Biochemist: The target is a PqqD family protein from unclassified Acidobacteriota: MKVSTLYCRCESIETAPLQDETILFDPERKKFCVLNRTASFIWNQLAIPTTVESLAAKVCESFSGVCMESALSDADHTIQEMLTLNFVGSQPD

The starting design is a 65-residue minibinder: GPESEYGVAMRVFELREDGSVVNVYAVGPALRARPFAPNIDAPNLSDEEIARIYLERFREYLRRR

A model of the two together, with the target as the first chain:
């Protein structure tokens, strides 16, 4: 049986949409982040526990000209940055 | 930005207690293709001025919600 890590955005992070961007605010750590359209899409998918593989598949479905290999790399990279920033948490599957 | 362009970009603003900017950095391949902050048409603004604009828009959103 394959075990895949699930990632989900942290409840403490406040989210505000602004056109095709998203503003994230962390009041505890006194930082905010502006996400472009692609990053906003990824953030929206993380509202529920999500694997990197599932996220990459959704990226391929939603953005033309993106292959699964690139989507996996980008999704993984983005999730790792969001983990470092404390915007996203992980849990064992 | 332009329709359907793909590429992850995030700009992070870290703030002091008084709300001034301590650090700004950017992540993602879209930064190679275009200026970050395409929805702010103000090429000579400082990082603090950009942060204030986004925070003001964020607070406005919360008031209307």
């Amino acid at each position: 049986m394959k075990v895949s890590t699930l990632y989900c955005r942290c409840e403490s992070i406040e989210t505000a949409p602004l056109q095709d961007e998203t503003i994230l605010f962390d009041p505890e750590r006194k930082k905010f982040c502006v996400l472009n359209r692609t990053a906003s899409f990824i953030w929206n998918q993380l509202a529920i526990p999500t694997t990197v593989e599932s996220l990459a598949a959704k990226v391929c479905e939603s953005f033309s000209g993106v292959c699964m290999e690139s989507a996996l790399s980008d999704a993984d990279h983005t999730i790792q940055e969001m983990l470092t920033l404390n915007f996203v948490g992980s849990q064992p599957d | 930005g332009p329709e359907s362009e793909y590429g992850v970009a995030m700009r992070v603003f870290e703030l002091r207690e008084d709300g001034s900017v301590v650090n700004v950095y950017a992540v993602g391949p879209a930064l190679r293709a275009r200026p970050f902050a395409p929805n702010i048409d103000a090429p000579n603004l400082s990082d603090e001025e950009i942060a204030r604009i986004y925070l003001e828009r964020f607070r406005e959103y919360l008031r209307r919600r």

Where do they meet?

Structural biologist: The binder's first strand pairs with the target strand around F32 and V34. The preceding loop lies against target T38 and D74, while the binder's second helix covers target L18, I23 and F25. All structures and outcomes here are model predictions, untested by experiment.

Biochemist: What happens with Y6G and L15F?

Structural biologist: Loop residue Y6 nestles among target T38, V59, F63 and V66 and hydrogen-bonds to D74; strand residue L15 touches target K30 and F32. The variant is predicted to bind far more weakly. F15 keeps most of leucine's contacts, but G6 holds none, so losing the tyrosine is the likelier cause.

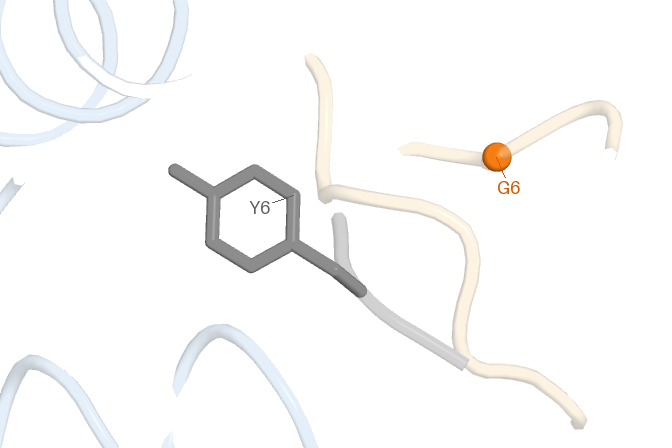
Y6G, with the old side chain gray and the new residue orange; target residues, where drawn in close-ups, are blue. Here and below, any dashes link polar atoms that lie close in one sampled model; only those that persist from model to model count as bonds in the text.

Biochemist: And G1A with F13Y?

Structural biologist: G1 has no lasting contact, while F13 meets target F32 through backbone pairing and packing. The modelled interaction is essentially unchanged. A1 stays free and Y13 keeps both contacts, suggesting room for a hydroxyl.

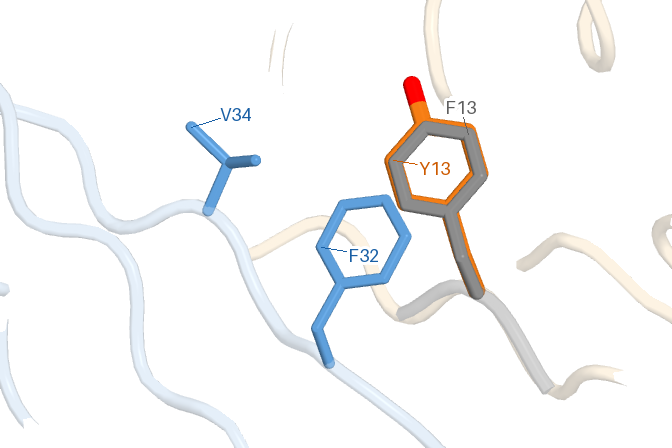
F13Y beside target F32 and V34.

Biochemist: What about R11L and L55V?

Structural biologist: R11 pairs its backbone with target V34, and L55, on the second helix, rests against target F32. This variant is predicted to bind more tightly and becomes the current lead. L11 keeps the pairing and V55 only grazes F32, which binder F58 now reaches. Leucine may suit the nonpolar surroundings better, but neither substitution is isolated.

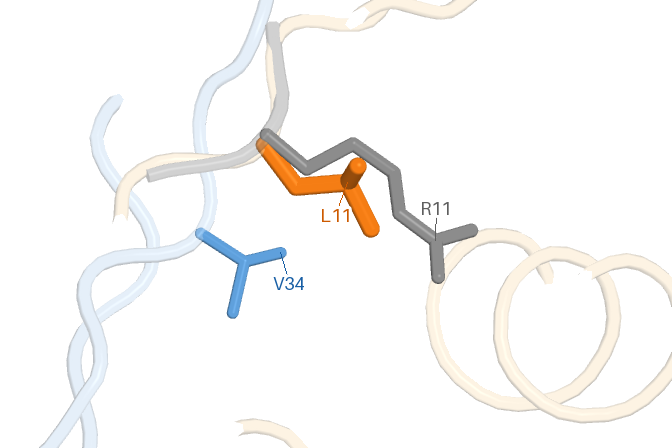
R11L beside target V34.

Biochemist: On that lead, what do E14D and P38K do?

Structural biologist: Binder E14 brushes target K30 and K31, and P38, in the first helix, brushes target E21. Predicted binding is about the same, so the lead stands. K38 has no partner, while D14 forms a salt bridge with target K31, perhaps too exposed to water to add much.

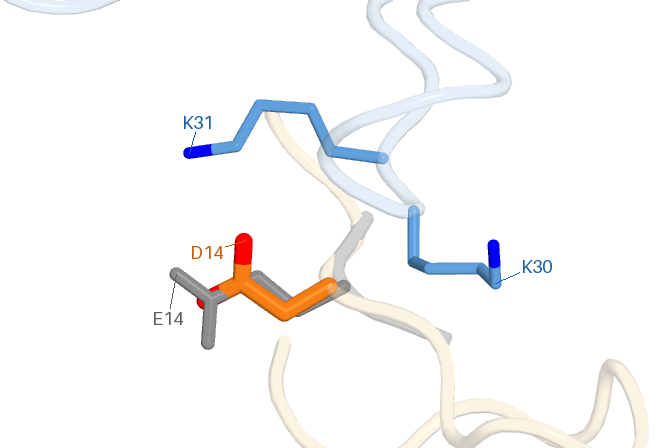
E14D with target K30 and K31.

Biochemist: How about F13Q with Y61M?

Structural biologist: F13 lies against target F32; Y61, on the second helix, hydrogen-bonds to target E14 and touches A16 and F25. The calculation strongly disfavors the pair. Q13 still contacts F32, but M61 retains only A16. Losing either aromatic ring could be costly on this nonpolar surface.

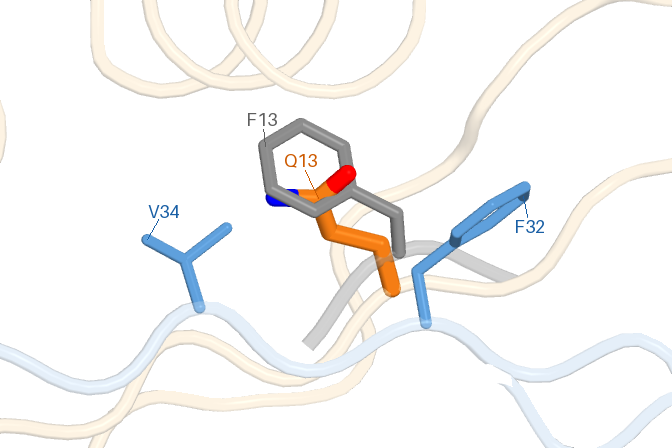
F13Q near target F32 and V34.

Biochemist: And A9T, V27R and Y54L together?

Structural biologist: A9 hydrogen-bonds to target N36, second-strand V27 touches target E81, and helical Y54 contacts target V34 and hydrogen-bonds to E21. These substitutions are expected to hurt. T9 keeps its contacts and R27 adds a salt bridge to E81, but L54 has no hydroxyl for E21, a plausible source of the loss.

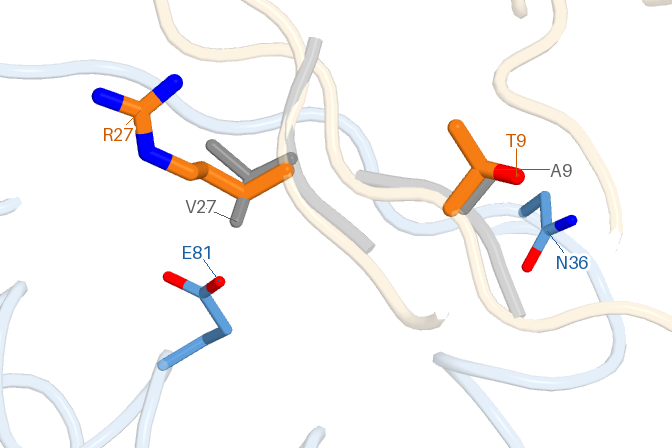
A9T and V27R with target N36 and E81.

Biochemist: What comes of E3L, F36H and F58I?

Structural biologist: E3 skims target S64, loop residue F36 covers target V34, L35 and N36, and F58 sits against target F25 and F32. The modelled interaction gets much weaker. L3 and H36 make no stable contact, and I58 keeps only F32. The lost aromatic packing probably matters most.

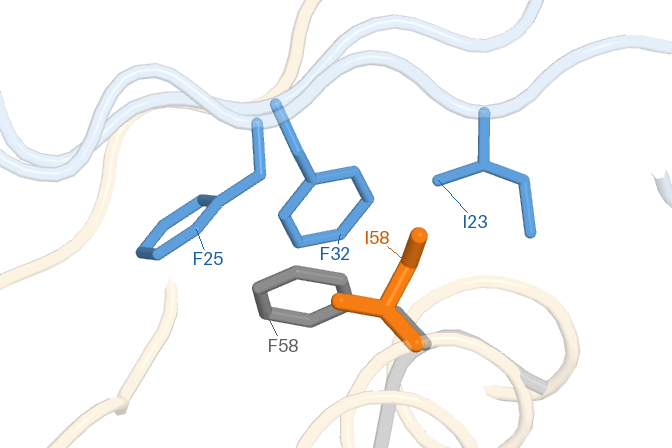
F58I with target I23, F25 and F32.

Biochemist: What about L11F, F36V and R65E?

Structural biologist: L11 and F36 both meet target V34, while terminal R65 touches target F25 and forms a salt bridge with target E14. The variant is predicted to bind worse. F11 adds packing against V34, but V36 is scarcely in contact and E65 disengages. A smaller side chain at 36 and charge repulsion at 65 could both contribute.

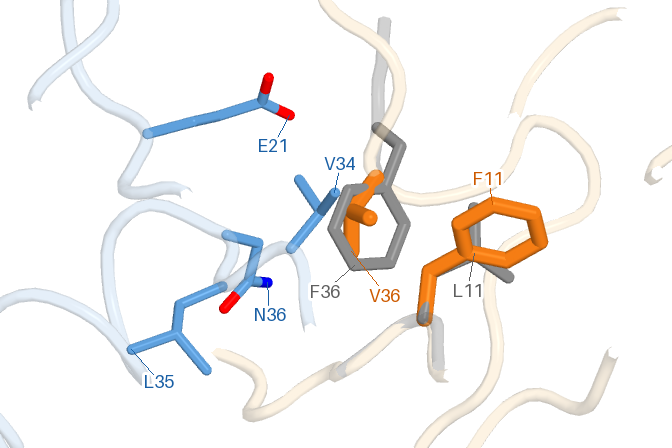
L11F and F36V with target E21, V34, L35 and N36.

Biochemist: And M10L, P35Q and I53R?

Structural biologist: Strand residue M10 sits among target C33, L35 and M82, loop residue P35 grazes target N36, and helical I53 has no partner. The calculation favors this variant, making it the current lead. L10 keeps methionine's contacts, Q35 gains a backbone hydrogen bond with N36, and R53 stays free. That bond or leucine's lower flexibility might help, though their effects cannot be separated.

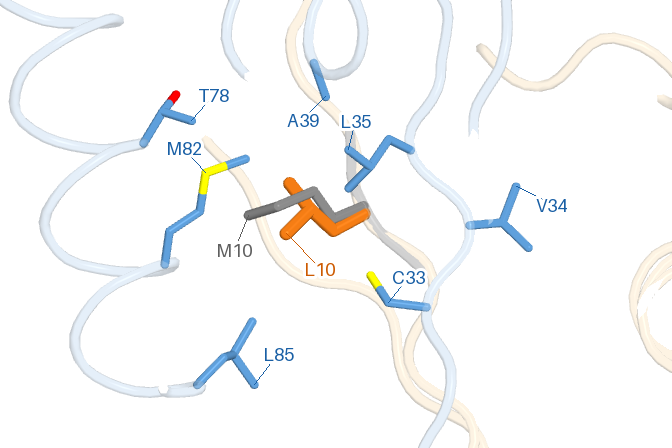
M10L among target C33, V34, L35, A39, T78, M82 and L85.

Biochemist: From there, what do A9R and L15M do?

Structural biologist: A9 bonds to target N36, and L15 touches target K30, K31 and F32. Predicted binding hardly moves, and neither is kept. R9 adds a salt bridge to target E21 and M15 reaches target F25, but binder Q35 and F36 lose contacts, possibly cancelling the gains.

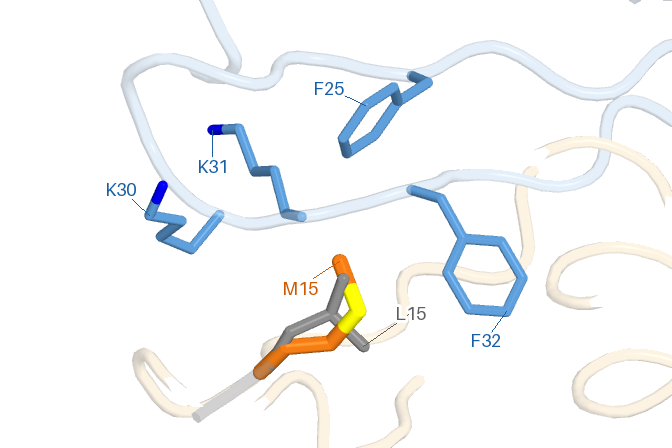
L15M with target F25, K30, K31 and F32.

Biochemist: How do F13I and L15D fare?

Structural biologist: Both original residues pair with the target strand and lean on its F32. The variant is predicted to bind far worse. I13 preserves its contacts, whereas D15 loses both the packing and the backbone bond to target K30. A carboxylate probably suits this nonpolar patch poorly, although F13I may share the blame.

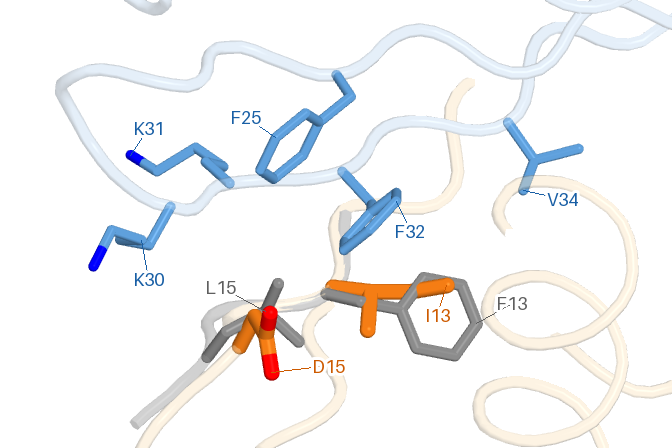
F13I and L15D with target F25, K30, K31, F32 and V34.

Biochemist: What if A9R comes with L11H and R65N?

Structural biologist: A9 and L11 pair with target N36 and V34, and R65 engages target E14 and F25. The modelled interaction gets weaker. The backbone pairing survives, but N65 loses both partners. That echoes the variant containing R65E and suggests the arginine matters, without clearing the other substitutions.

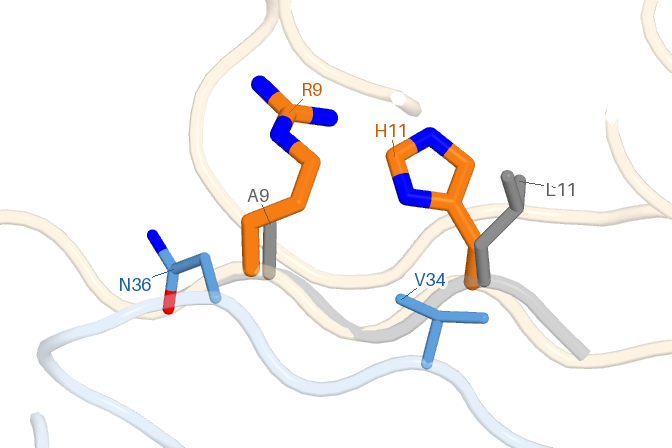
A9R and L11H with target V34 and N36.

Biochemist: And E3P with E5D?

Structural biologist: In the opening loop, E3 has no lasting contact and E5 forms a salt bridge with target R37. The calculation shows no real preference, so the lead stays. P3 is also free and D5 only brushes target R37 and T38, implying that the bridge contributes little.

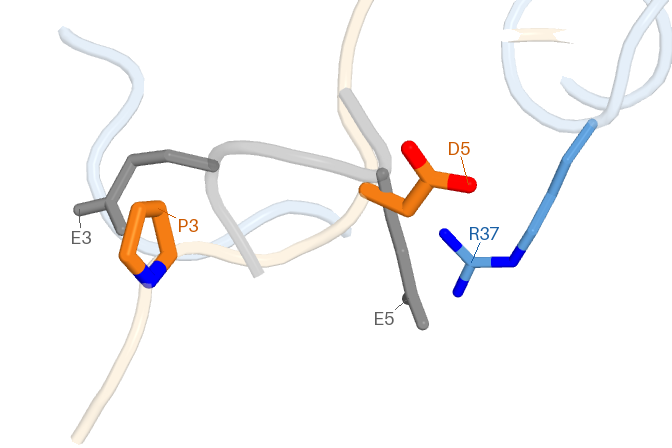
E5D and E3P with target R37.

Biochemist: What about L11M and F36K?

Structural biologist: L11 pairs with target V34, and F36 rests on target V34 and N36. The combination is expected to hurt greatly. M11 maintains the pairing, but K36 loses its hold. Every variant replacing F36 is disfavored, which points to the ring, though it never changes alone.

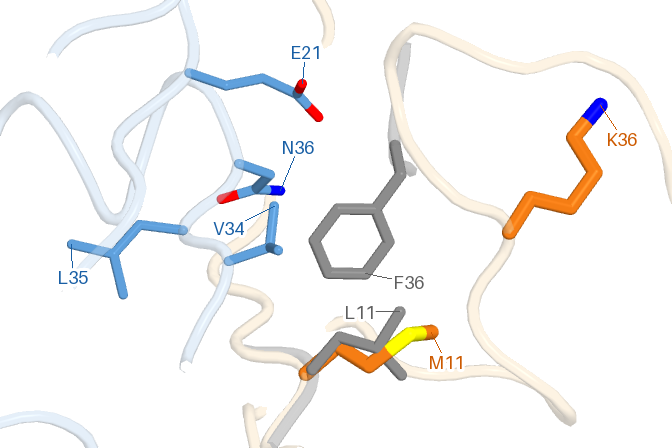
L11M and F36K with target E21, V34, L35 and N36.

Biochemist: What follows from P29H, R57D and Y61R?

Structural biologist: P29 skims target D74, H77 and T78, helical R57 touches target L18, and Y61 engages target E14, A16 and F25. This variant is predicted to bind much more weakly. H29 and D57 have no stable contacts, and R61 trades tyrosine's partners for a salt bridge with target E21, apparently too little to replace the helix's packing.

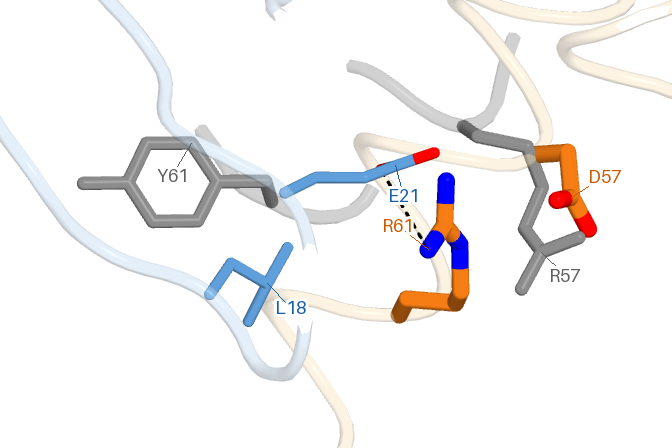
Y61R and R57D with target L18 and E21.

Biochemist: And S20T with V27I?

Structural biologist: Loop residue S20 has no target partner, and V27 touches target E81. Predicted binding stays level, and the lead is retained. T20 remains free and I27 still meets E81, so the extra bulk seems to offer little.

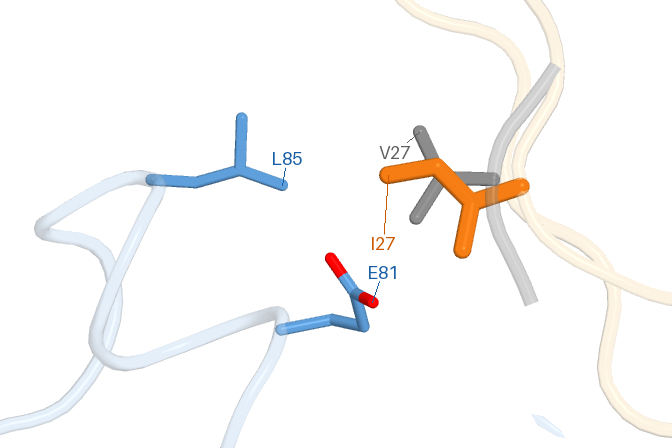
V27I near target E81 and L85.

Biochemist: Which design is best overall?

Structural biologist: The current lead, carrying M10L, R11L, P35Q, I53R and L55V. It is predicted to bind far better than the start, with a confidently modelled interface: GPESEYGVALLVFELREDGSVVNVYAVGPALRARQFAPNIDAPNLSDEEIARRYVERFREYLRRR

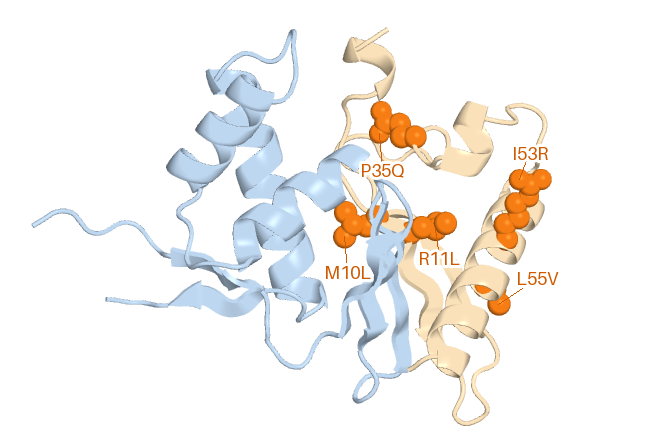
The final complex, with the target pale blue, the binder pale orange and side chains that differ from the start as orange spheres.

Biochemist: So what does this target want from a binder?

Structural biologist: The predictions favor backbone pairing from binder positions 9, 11, 13 and 15 to target N36, V34, F32 and K30, supported by nonpolar side chains: leucine at 10 and 11, phenylalanine or tyrosine at 13, and leucine or methionine at 15.

Around that strand, they favor binder aromatics: Y6 in the pocket by target F63, F36 over target V34 and N36, and F58 against target F25 and F32. Tyrosines at 54 and 61 combine packing with hydrogen bonds to target E21 and E14, and arginine at 65 complements target E14.

They disfavor variants that remove those rings or R65, or put aspartate at 15, while extra salt bridges bring no evident gain. Because the substitutions come in groups, each position's preference remains an inference.